Tuning an antibody Fv against pantothenate synthetase

Our target is a bacterial pantothenate synthetase, or possibly one domain of it: MRMLLNIRIPNEPFNALVRDGTAGQVVGQILEEIKPEAVYFTEQNGRRGAVLVVDIDSASSIPALAEPWFLKFNADCEVRIAMLPEDLMKAGLDKLGAKWK

We start from this Fv, numbered sequentially along each chain: VH: QVQLVESGGGVVRPGRSLRLSCAASGFTFSSYEMNWVRQAPGKGLEWVAYIRAYSGEKYYRDSVKGRFTISRDDSKNTLYLQMNSLRTEDTAVYYCARSPYTPNEIRFRPDDKEVWGLGTTVTVSS VL: DIVMTQSPLSLSVTPGEPASISCRSSQSVSNWFALSLVDWYLQKPGHSPQLLIYLAFLRESGVPDRFSGSGSGTEYTLKISRVEAEDVGVYYCMQNLEESRTFGQGTKLEIK

The predicted pose of the binder on its target:
């Protein structure tokens, strides 16, 4: 099951890690451990942020994906289910529309 | 198999034009940023241009800006480099390359790794 | 453009010994998320270049773990813990921060 892990990082302790030159190494170590399908670096509600695309088997996999960001950066993490076009096609929206007319 | 095959190289005089092509196969071409990189005989690598996926935004090294045009045809899985007003310093092997990441996007799947073609030779001489 | 300066430009190593190649950028190559946008390439004789290390630290798929990257700010290093005969070729660092990308001059690695 594909999910989006939305990460928002407060300025501290991130700025402290930038000043001592270690922020990029910590981010890289987390990404190497998690091995997401993809990462997008983007603004998240006025903060430094990222969106990780992850493929997980169960909800019990989520703490391992979020915890590094919580512990290293005091980040906010939001998890969202991502559907592929084929997932929507299998849902049978035409039949659902007829049923709930 | 992911594959990139360059073509269109040759020997031309200064001031002339060539169009390089890079035929892509084995992947969703439209979703990848694509690059041209060149290497003059006995010299190091030199990035020439790249074109983004989707937006098609184009970037060039200063020495080719205004003379070279990178383009892509996603329906044909083909990357192009139109080279106008060629100079002797443009003599090189030209590689096309698929980049799995940009400063803002990184892809970690083995199928998304960086791939280079074998190159096509352009010789500009009097 | 950001200038990438490699040292040494040539390196001769006994098999099994370590090797180290440094790359200095003319300005910081970290993005706004503090990731170092430095890649390392190997071009073996007669071959197209291949990516070894990206984002200064991450090994590309299929690259042996004897290759490692380190560095921050303007100073970056590629290390080979034990050089093998197949490691012969020219090594390039590259920055991917600006709209235009730039390579270092290359470091030729040879076996003694």
């Amino acid at each position: 099951m594909r999910m989006l892990l939305n990460i928002r990082i407060p300025n501290e302790p991130f700025n402290a890690l930038v000043r001592d030159g270690t922020a990029g190494q910590v981010v890289g170590q987390i990404l190497e451990e998690i091995k997401p399908e993809a990462v997008y670096f983007t603004e998240q509600n006025g903060r430094r942020g990222a969106v990780l695309v992850v493929d997980i088997d169960s909800a019990s996999s989520i703490p391992a994906l979020a915890e590094p960001w919580f512990l290293k950066f005091n980040a906010d993490c939001e998890v969202r289910i991502a559907m592929l076009p084929e997932d929507l096609m299998k849902a049978g929206l035409d039949k659902l529309g007829a049923k709930w007319k | 198999q992911v594959q990139l095959v360059e073509s269109g190289g040759g020997v031309v005089r200064p001031g002339r034009s060539l169009r390089l092509s890079c035929a892509a196969s084995g992947f969703t071409f439209s979703s990848y940023e694509m690059n041209w990189v060149r290497q003059a005989p006995g010299k190091g690598l030199e990035w020439v241009a790249y074109i983004r996926a989707y937006s098609g935004e184009k970037y060039y090294r200063d020495s080719v800006k205004g003379r070279f045009t990178i383009s892509r045809d996603d329906s044909k899985n083909t990357l192009y480099l139109q080279m106008n007003s060629l100079r002797t310093e443009d003599t090189a092997v030209y590689y096309c390359a698929r980049s799995p990441y940009t400063p803002n996007e990184i892809r970690f799947r083995p199928d998304d790794k960086e791939v280079w073609g074998l190159g096509t030779t352009v010789t500009v001489s009097s | 453009d950001i200038v990438m300066t490699q040292s040494p430009l040539s390196l001769s190593v006994t098999p099994g010994e370590p090797a180290s190649i440094s790359c200095r950028s003319s300005q910081s190559v970290s993005n706004w998320f503090a990731l170092s946008l430095v890649d390392w390439y190997l071009q073996k004789p007669g071959h197209s270049p291949q990516l070894l290390i990206y984002l200064a630290f991450l090994r590309e798929s299929g690259v042996p773990d004897r290759f490692s990257g380190s560095g921050s700010g303007t100073e970056y290093t590629l290390k080979i813990s034990r050089v093998e005969a197949e490691d012969v070729g020219v090594y390039y660092c590259m920055q991917n921060l600006e709209e235009s990308r730039t390579f270092g001059q290359g470091t030729k690695l040879e076996i003694k």

Every structure and outcome here reflects a computed view of the interface, not a laboratory measurement.

Our first design makes the substitutions H:E105->M, H:F108->M and L:F57->M, where H: and L: mark the heavy and light chains and target residues have no prefix. H:E105 hydrogen-bonds to Y40, H:F108 rests against L31, P36 and V39, and L:F57 touches Q25. This variant's predicted binding is stronger than the starting Fv's, so it becomes the current lead. H:M105 lies on Y40 without the hydrogen bond, H:M108 keeps L31, P36 and a backbone bond to E37, and L:M57 extends to G28 and Q29. Flexible methionine may follow that helix better than a ring, though we cannot divide the credit.

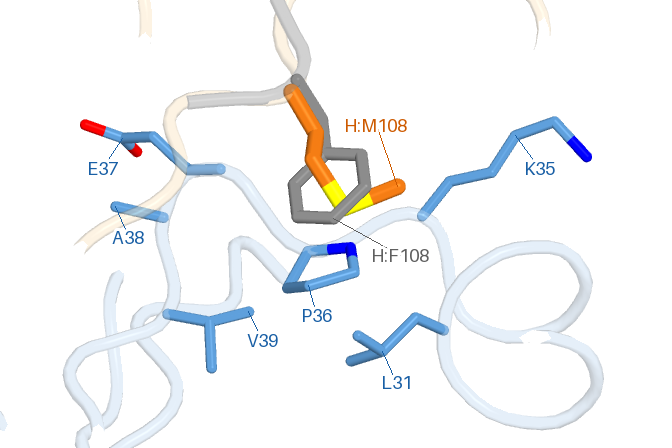
H:F108->M near L31, P36 and V39, with the old side chain gray, the new one orange and target residues blue. These views use one predicted model apiece and draw its polar contacts as dashes; the text counts only contacts that most of the models share.

Next come H:R107->V and L:A34->S. The arginine grazes E37 and A38, while the alanine sits against F14 and A23. With these in place, the binder is predicted to underperform the current lead badly. No reliable pose emerges, but a hydroxyl may be unwelcome on that nonpolar patch.

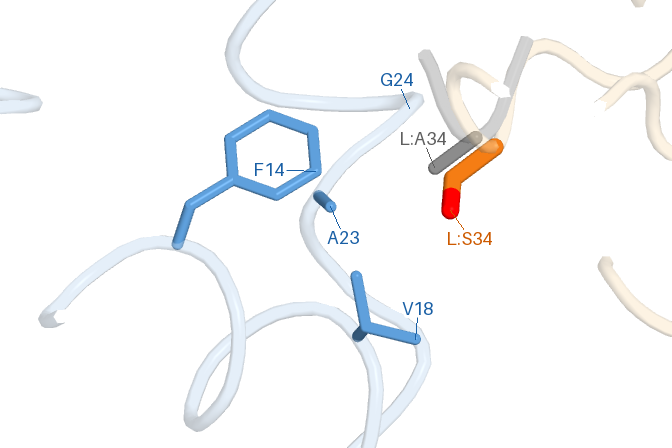
L:A34->S beside F14, V18 and A23.

Now we try H:M108->I, at the contact with L31 and P36, and L:N31->F, where asparagine only brushes F41. The pair seems to hurt predicted binding greatly, leaving the complex uncertain. Isoleucine branches near the backbone and might fit less well than methionine or phenylalanine.

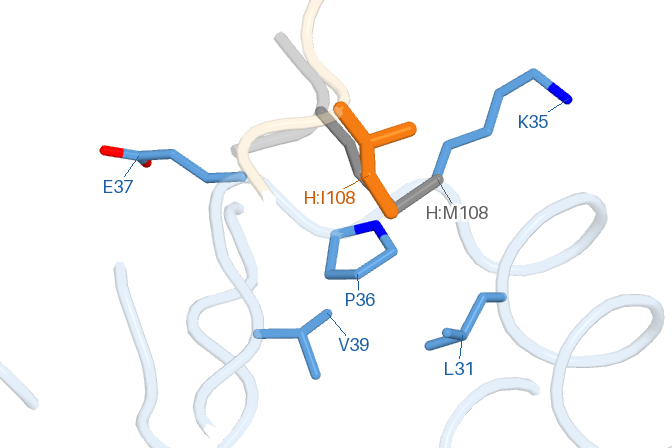
H:M108->I beside L31, P36 and E37.

Consider H:N104->S, L:N31->L and L:A34->L. H:N104 pairs its backbone with F41, L:N31 skims that residue, and L:A34 meets F14 and A23. Here the computed binding is weaker than the current lead's. H:S104 keeps the backbone bond, but L:L31 makes no lasting contact, L:L34 touches V18 instead, and L:W32 loses its backbone hydrogen bond to R48. Leucine may be too large for alanine's niche.

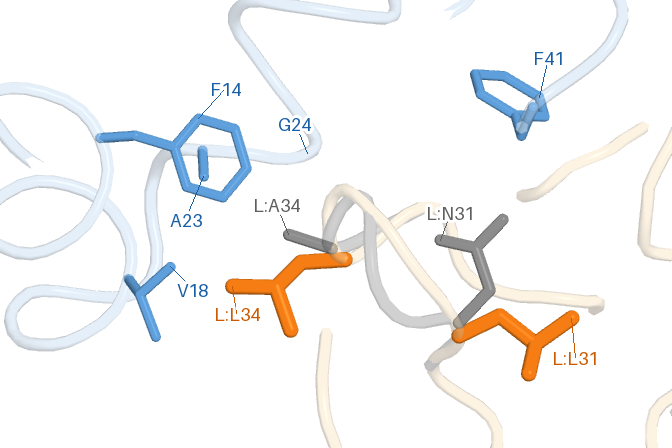
L:A34->L and L:N31->L with F14, V18, A23 and F41.

We turn to H:R107->Y and L:F33->Y. The arginine is peripheral, whereas the phenylalanine nestles among I9, V27, F41, R48, G49 and A50. With both tyrosines, the binder is expected to fall far short of the current lead. We get no trustworthy structure, though burying a hydroxyl in that largely nonpolar pocket could be costly.

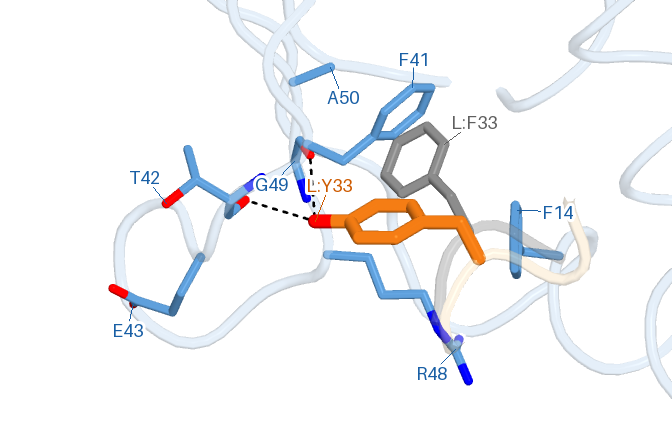
L:F33->Y among F14, F41, R48 and G49.

Another design combines H:I106->L, H:R109->L and L:L58->R. H:I106 bonds to the V39 backbone and leans on F41, H:R109 lies against E37 near the like-charged R2, and L:L58 covers G28 and E32. These changes appear to hurt severely in the prediction. The binder cannot be placed with confidence, so contacts cannot tell us which is responsible.

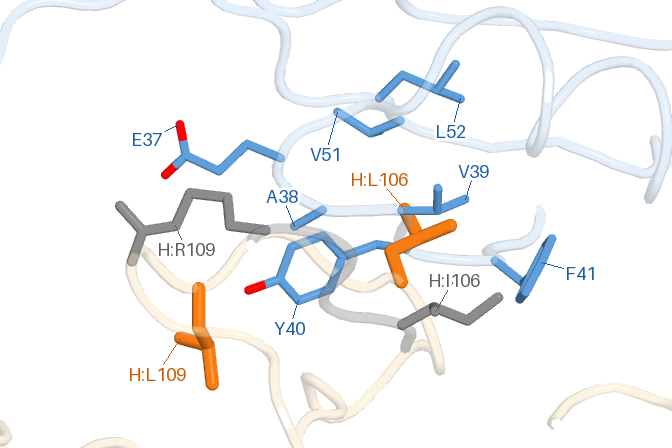
H:I106->L and H:R109->L, overlaid on the earlier pose, along E37, V39 and F41.

What about H:M105->T with L:N31->Y? The methionine rests on Y40, and the asparagine just reaches F41. This variant's modelled binding is weaker than the current lead's. H:T105 still meets Y40 and H:I106 gains packing against V39, but L:Y31 finds no stable partner. L:W32 again loses its bond to R48, suggesting that L:N31 helps shape the CDR-L1 loop.

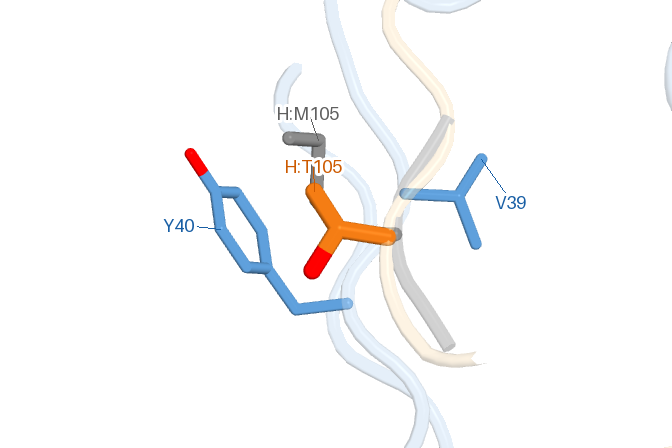
H:M105->T beside V39 and Y40.

Now take H:P100->N and L:F33->M. The proline has no persistent target contact, while the phenylalanine fills the pocket by I9, V27 and F41. With these in place, the binder is predicted to outperform the current lead, and we carry both forward. H:N100 also stays clear of the target, and L:M33 touches just I9, F41 and R48. Methionine may fit more comfortably, or losing proline may relax CDR-H3.

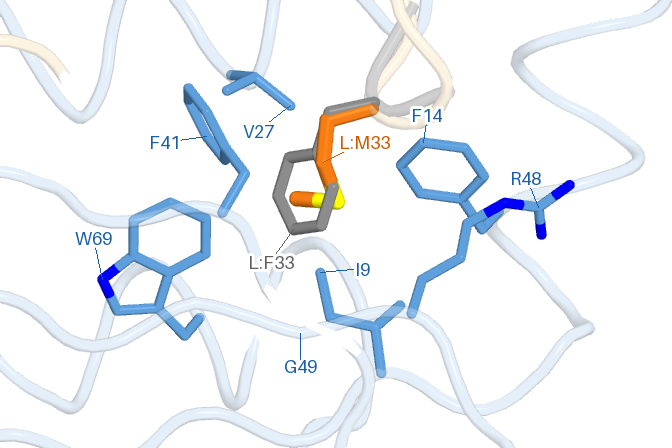
L:F33->M among I9, V27, F41 and R48.

From there we make H:N104->Y and L:W32->S. The asparagine pairs with the F41 backbone; the tryptophan spreads over F41, T42, E43, R48 and G49, with a backbone bond to R48. The changes seem to help predicted binding, and this becomes the current lead. H:Y104 keeps the pairing, while L:S32 merely grazes the target. Elsewhere, L:M33 gains V27, L:L35 gains G24, and L:R59 forms a backbone hydrogen bond to E32. Perhaps removing the bulky ring lets its neighbors settle closer.

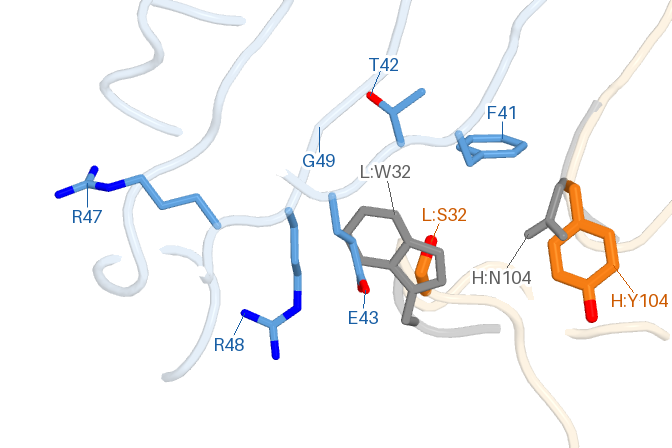
L:W32->S and H:N104->Y near F41, E43 and R48.

Next are L:A34->V, facing F14 and A23, and L:L58->H, facing G28 and E32. Predicted binding for this variant is far weaker than the current lead's, with no dependable pose. Both sites lie against helical surface, where a branched side chain or polar ring may fit poorly.

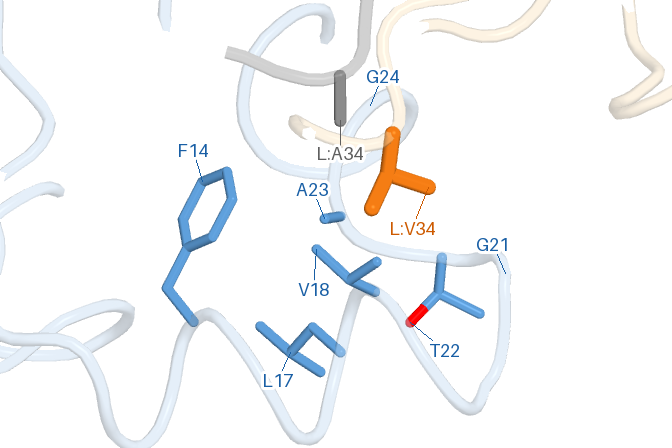
L:A34->V, overlaid on the earlier pose, near F14, V18 and A23.

We then pair H:R107->K with L:N31->I, replacing residues that lightly touch E37 and F41, respectively. So modified, the binder is computed to trail the current lead by a wide margin. Both contacts stay light, H:I106 gains packing on V39, and H:R109 gains a salt bridge to E37. But L:L35 leaves G24, L:L58 leaves E32, and L:S72 loses its hydrogen bond to the G21 backbone. Those light-chain losses may outweigh the gains.

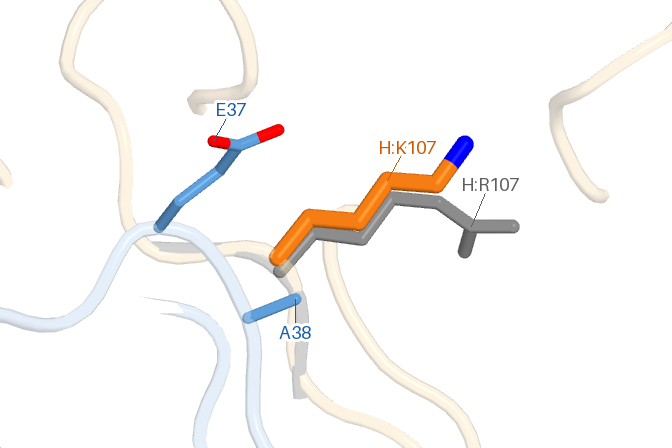
H:R107->K beside E37 and A38.

Now come H:M108->W, against L31 and P36, and L:M33->F, against I9, F14, V27 and F41. The pair seems to hurt modelled binding greatly, and no convincing complex results. Since earlier leads accommodate L:F33, crowding by tryptophan is a plausible cause, though unproven.

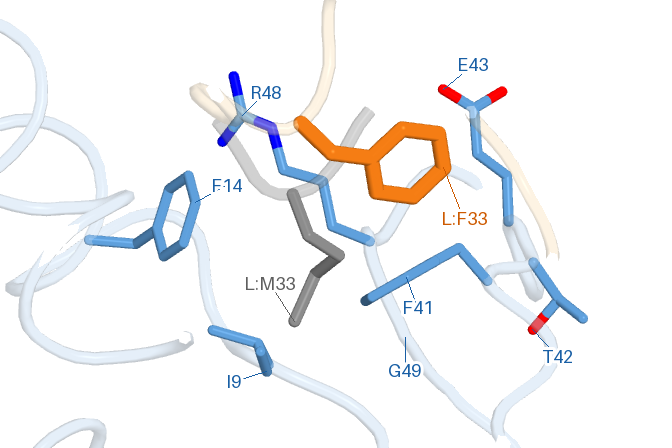
L:M33->F among I9, F14 and F41.

Consider L:S32->W with L:M57->A. The serine skims F14, F41 and R48, and the methionine lies along Q25, G28 and Q29. This variant's expected binding is much weaker than the current lead's. L:W32 reaches R48, but L:A57 loses the helix, L:M33 loses V27, and L:R59 loses its bond to E32. Alanine is probably too short, and tryptophan may displace its neighbors.

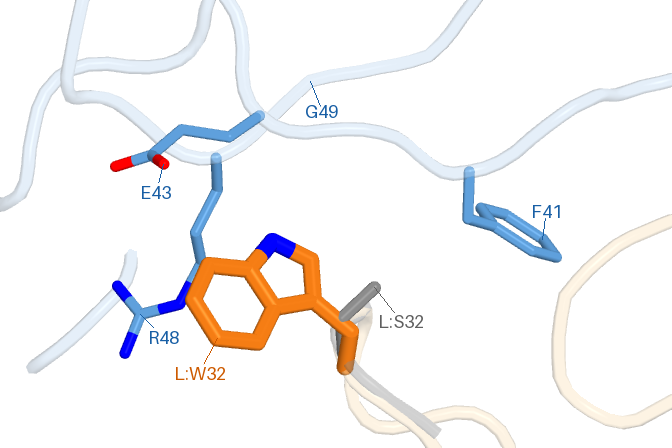
L:S32->W near F41, E43 and R48.

We move to H:I106->P and L:R59->T. The isoleucine touches F41 and pairs with the V39 backbone, while the arginine bonds to E32. With these in place, the binder is predicted to fall well below the current lead. Its placement is unreliable, but proline lacks an amide hydrogen and could disrupt the strand pairing.

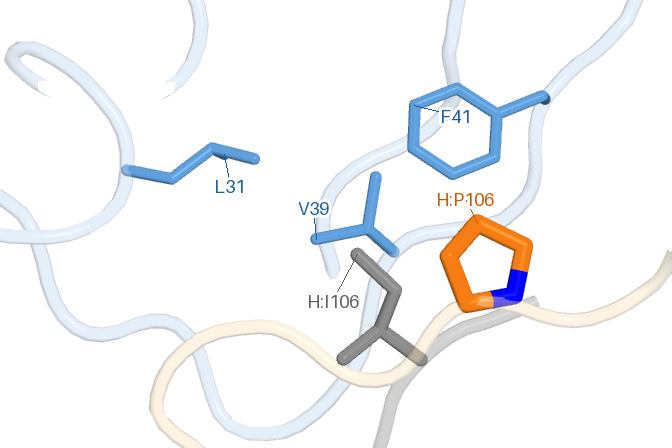
H:I106->P, overlaid on the earlier pose, with L31, V39 and F41.

Next, H:M105->G and L:M57->F replace the methionine on Y40 and the one along Q25, G28 and Q29. The changes appear to damage predicted binding heavily, leaving no clear pose. Glycine removes the side chain and may loosen the loop, while phenylalanine may again reach less of the helix.

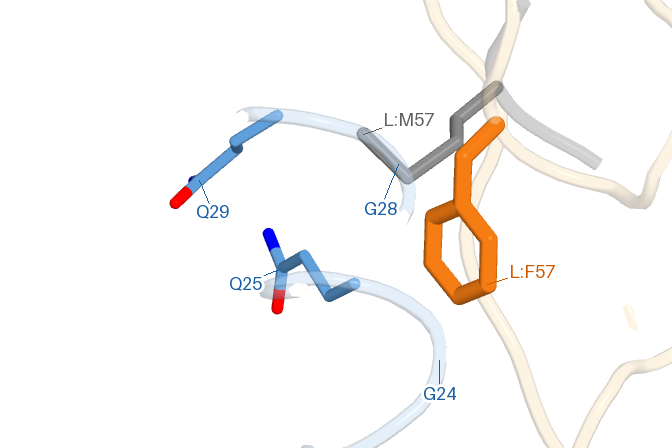
L:M57->F beside Q25, G28 and Q29.

Now we combine H:R109->H, L:N31->L and L:S32->R. H:R109 rests on E37 near R2, and both light-chain residues brush F41. Computed binding for this variant is weaker than the current lead's. Yet H:H109 adds a backbone bond to E37, and L:L31 and L:R32 both pack against F41. The contacts do not explain this result.

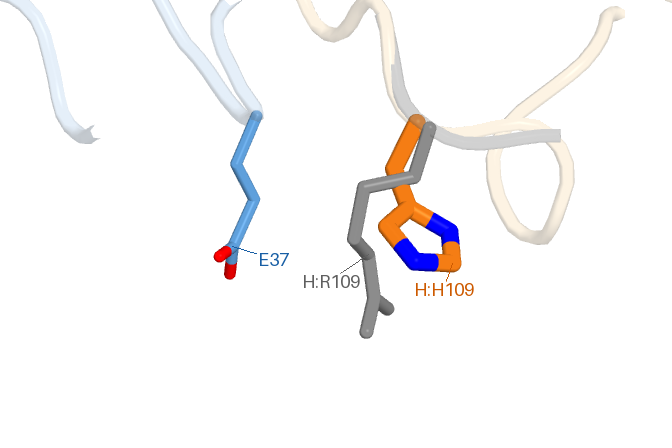
H:R109->H beside E37.

Take H:Y104->R, H:M108->D and L:L58->W. The tyrosine pairs with the F41 backbone, the methionine meets L31 and P36, and the leucine covers G28 and E32. With these in place, the binder is predicted to underperform the current lead severely. Without a credible pose, we can only suspect that aspartate's charge suits the nonpolar patch poorly, or that tryptophan crowds the helix.

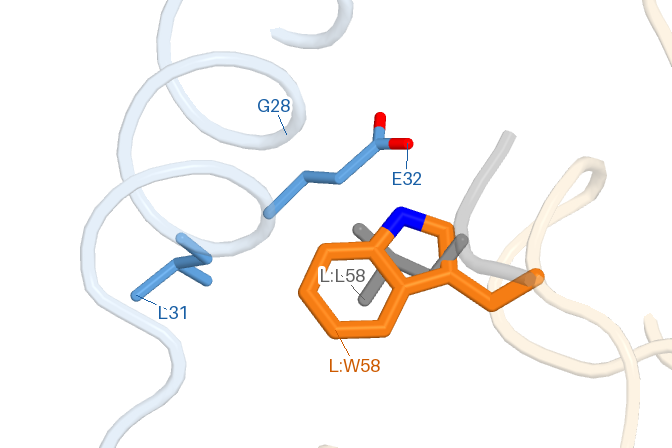
L:L58->W near G28, L31 and E32.

Our best design therefore carries H:P100->N, H:N104->Y, H:E105->M, H:F108->M, L:W32->S, L:F33->M and L:F57->M. Its predicted binding is far better than the starting Fv's, with moderate confidence in the interface.

Here is its sequence: VH: QVQLVESGGGVVRPGRSLRLSCAASGFTFSSYEMNWVRQAPGKGLEWVAYIRAYSGEKYYRDSVKGRFTISRDDSKNTLYLQMNSLRTEDTAVYYCARSNYTPYMIRMRPDDKEVWGLGTTVTVSS VL: DIVMTQSPLSLSVTPGEPASISCRSSQSVSNSMALSLVDWYLQKPGHSPQLLIYLAMLRESGVPDRFSGSGSGTEYTLKISRVEAEDVGVYYCMQNLEESRTFGQGTKLEIK

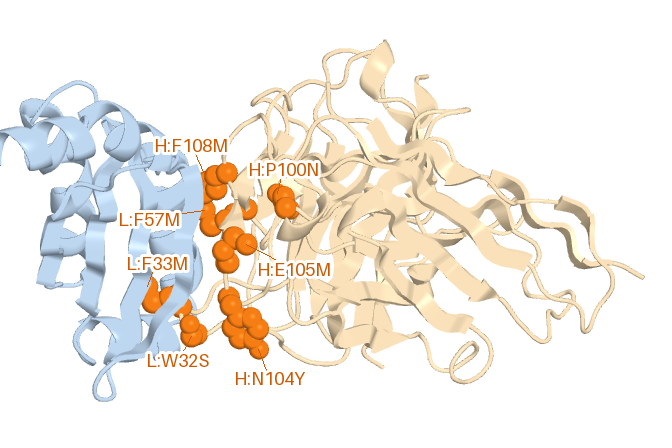
The whole final complex, with the target pale blue, the binder pale orange and side chains that differ from the start as orange spheres.

So what does this target want? Along its strand, the predictions favor backbone hydrogen bonds from H:Y104, H:I106 and H:M108 to F41, V39 and E37. They favor flexible, nonpolar side chains around that pairing: H:M105 on Y40, H:M108 on L31 and P36, and L:M33 among I9, F14, V27 and F41. Against the helices, they favor a tiny L:A34, aliphatic L:L35 and L:L58, a long L:M57, and hydrogen bonds from L:R59 and L:S72. At the margins, they favor a small L:S32 and keeping L:N31 and H:R107.

Because the substitutions always come in groups, each warning is tentative. Still, the predictions point away from proline at H:I106, glycine at H:M105, charge, branching or extra bulk at H:M108, hydroxyl groups at L:M33 or L:A34, enlarging L:A34 or L:L58, and shortening L:M57.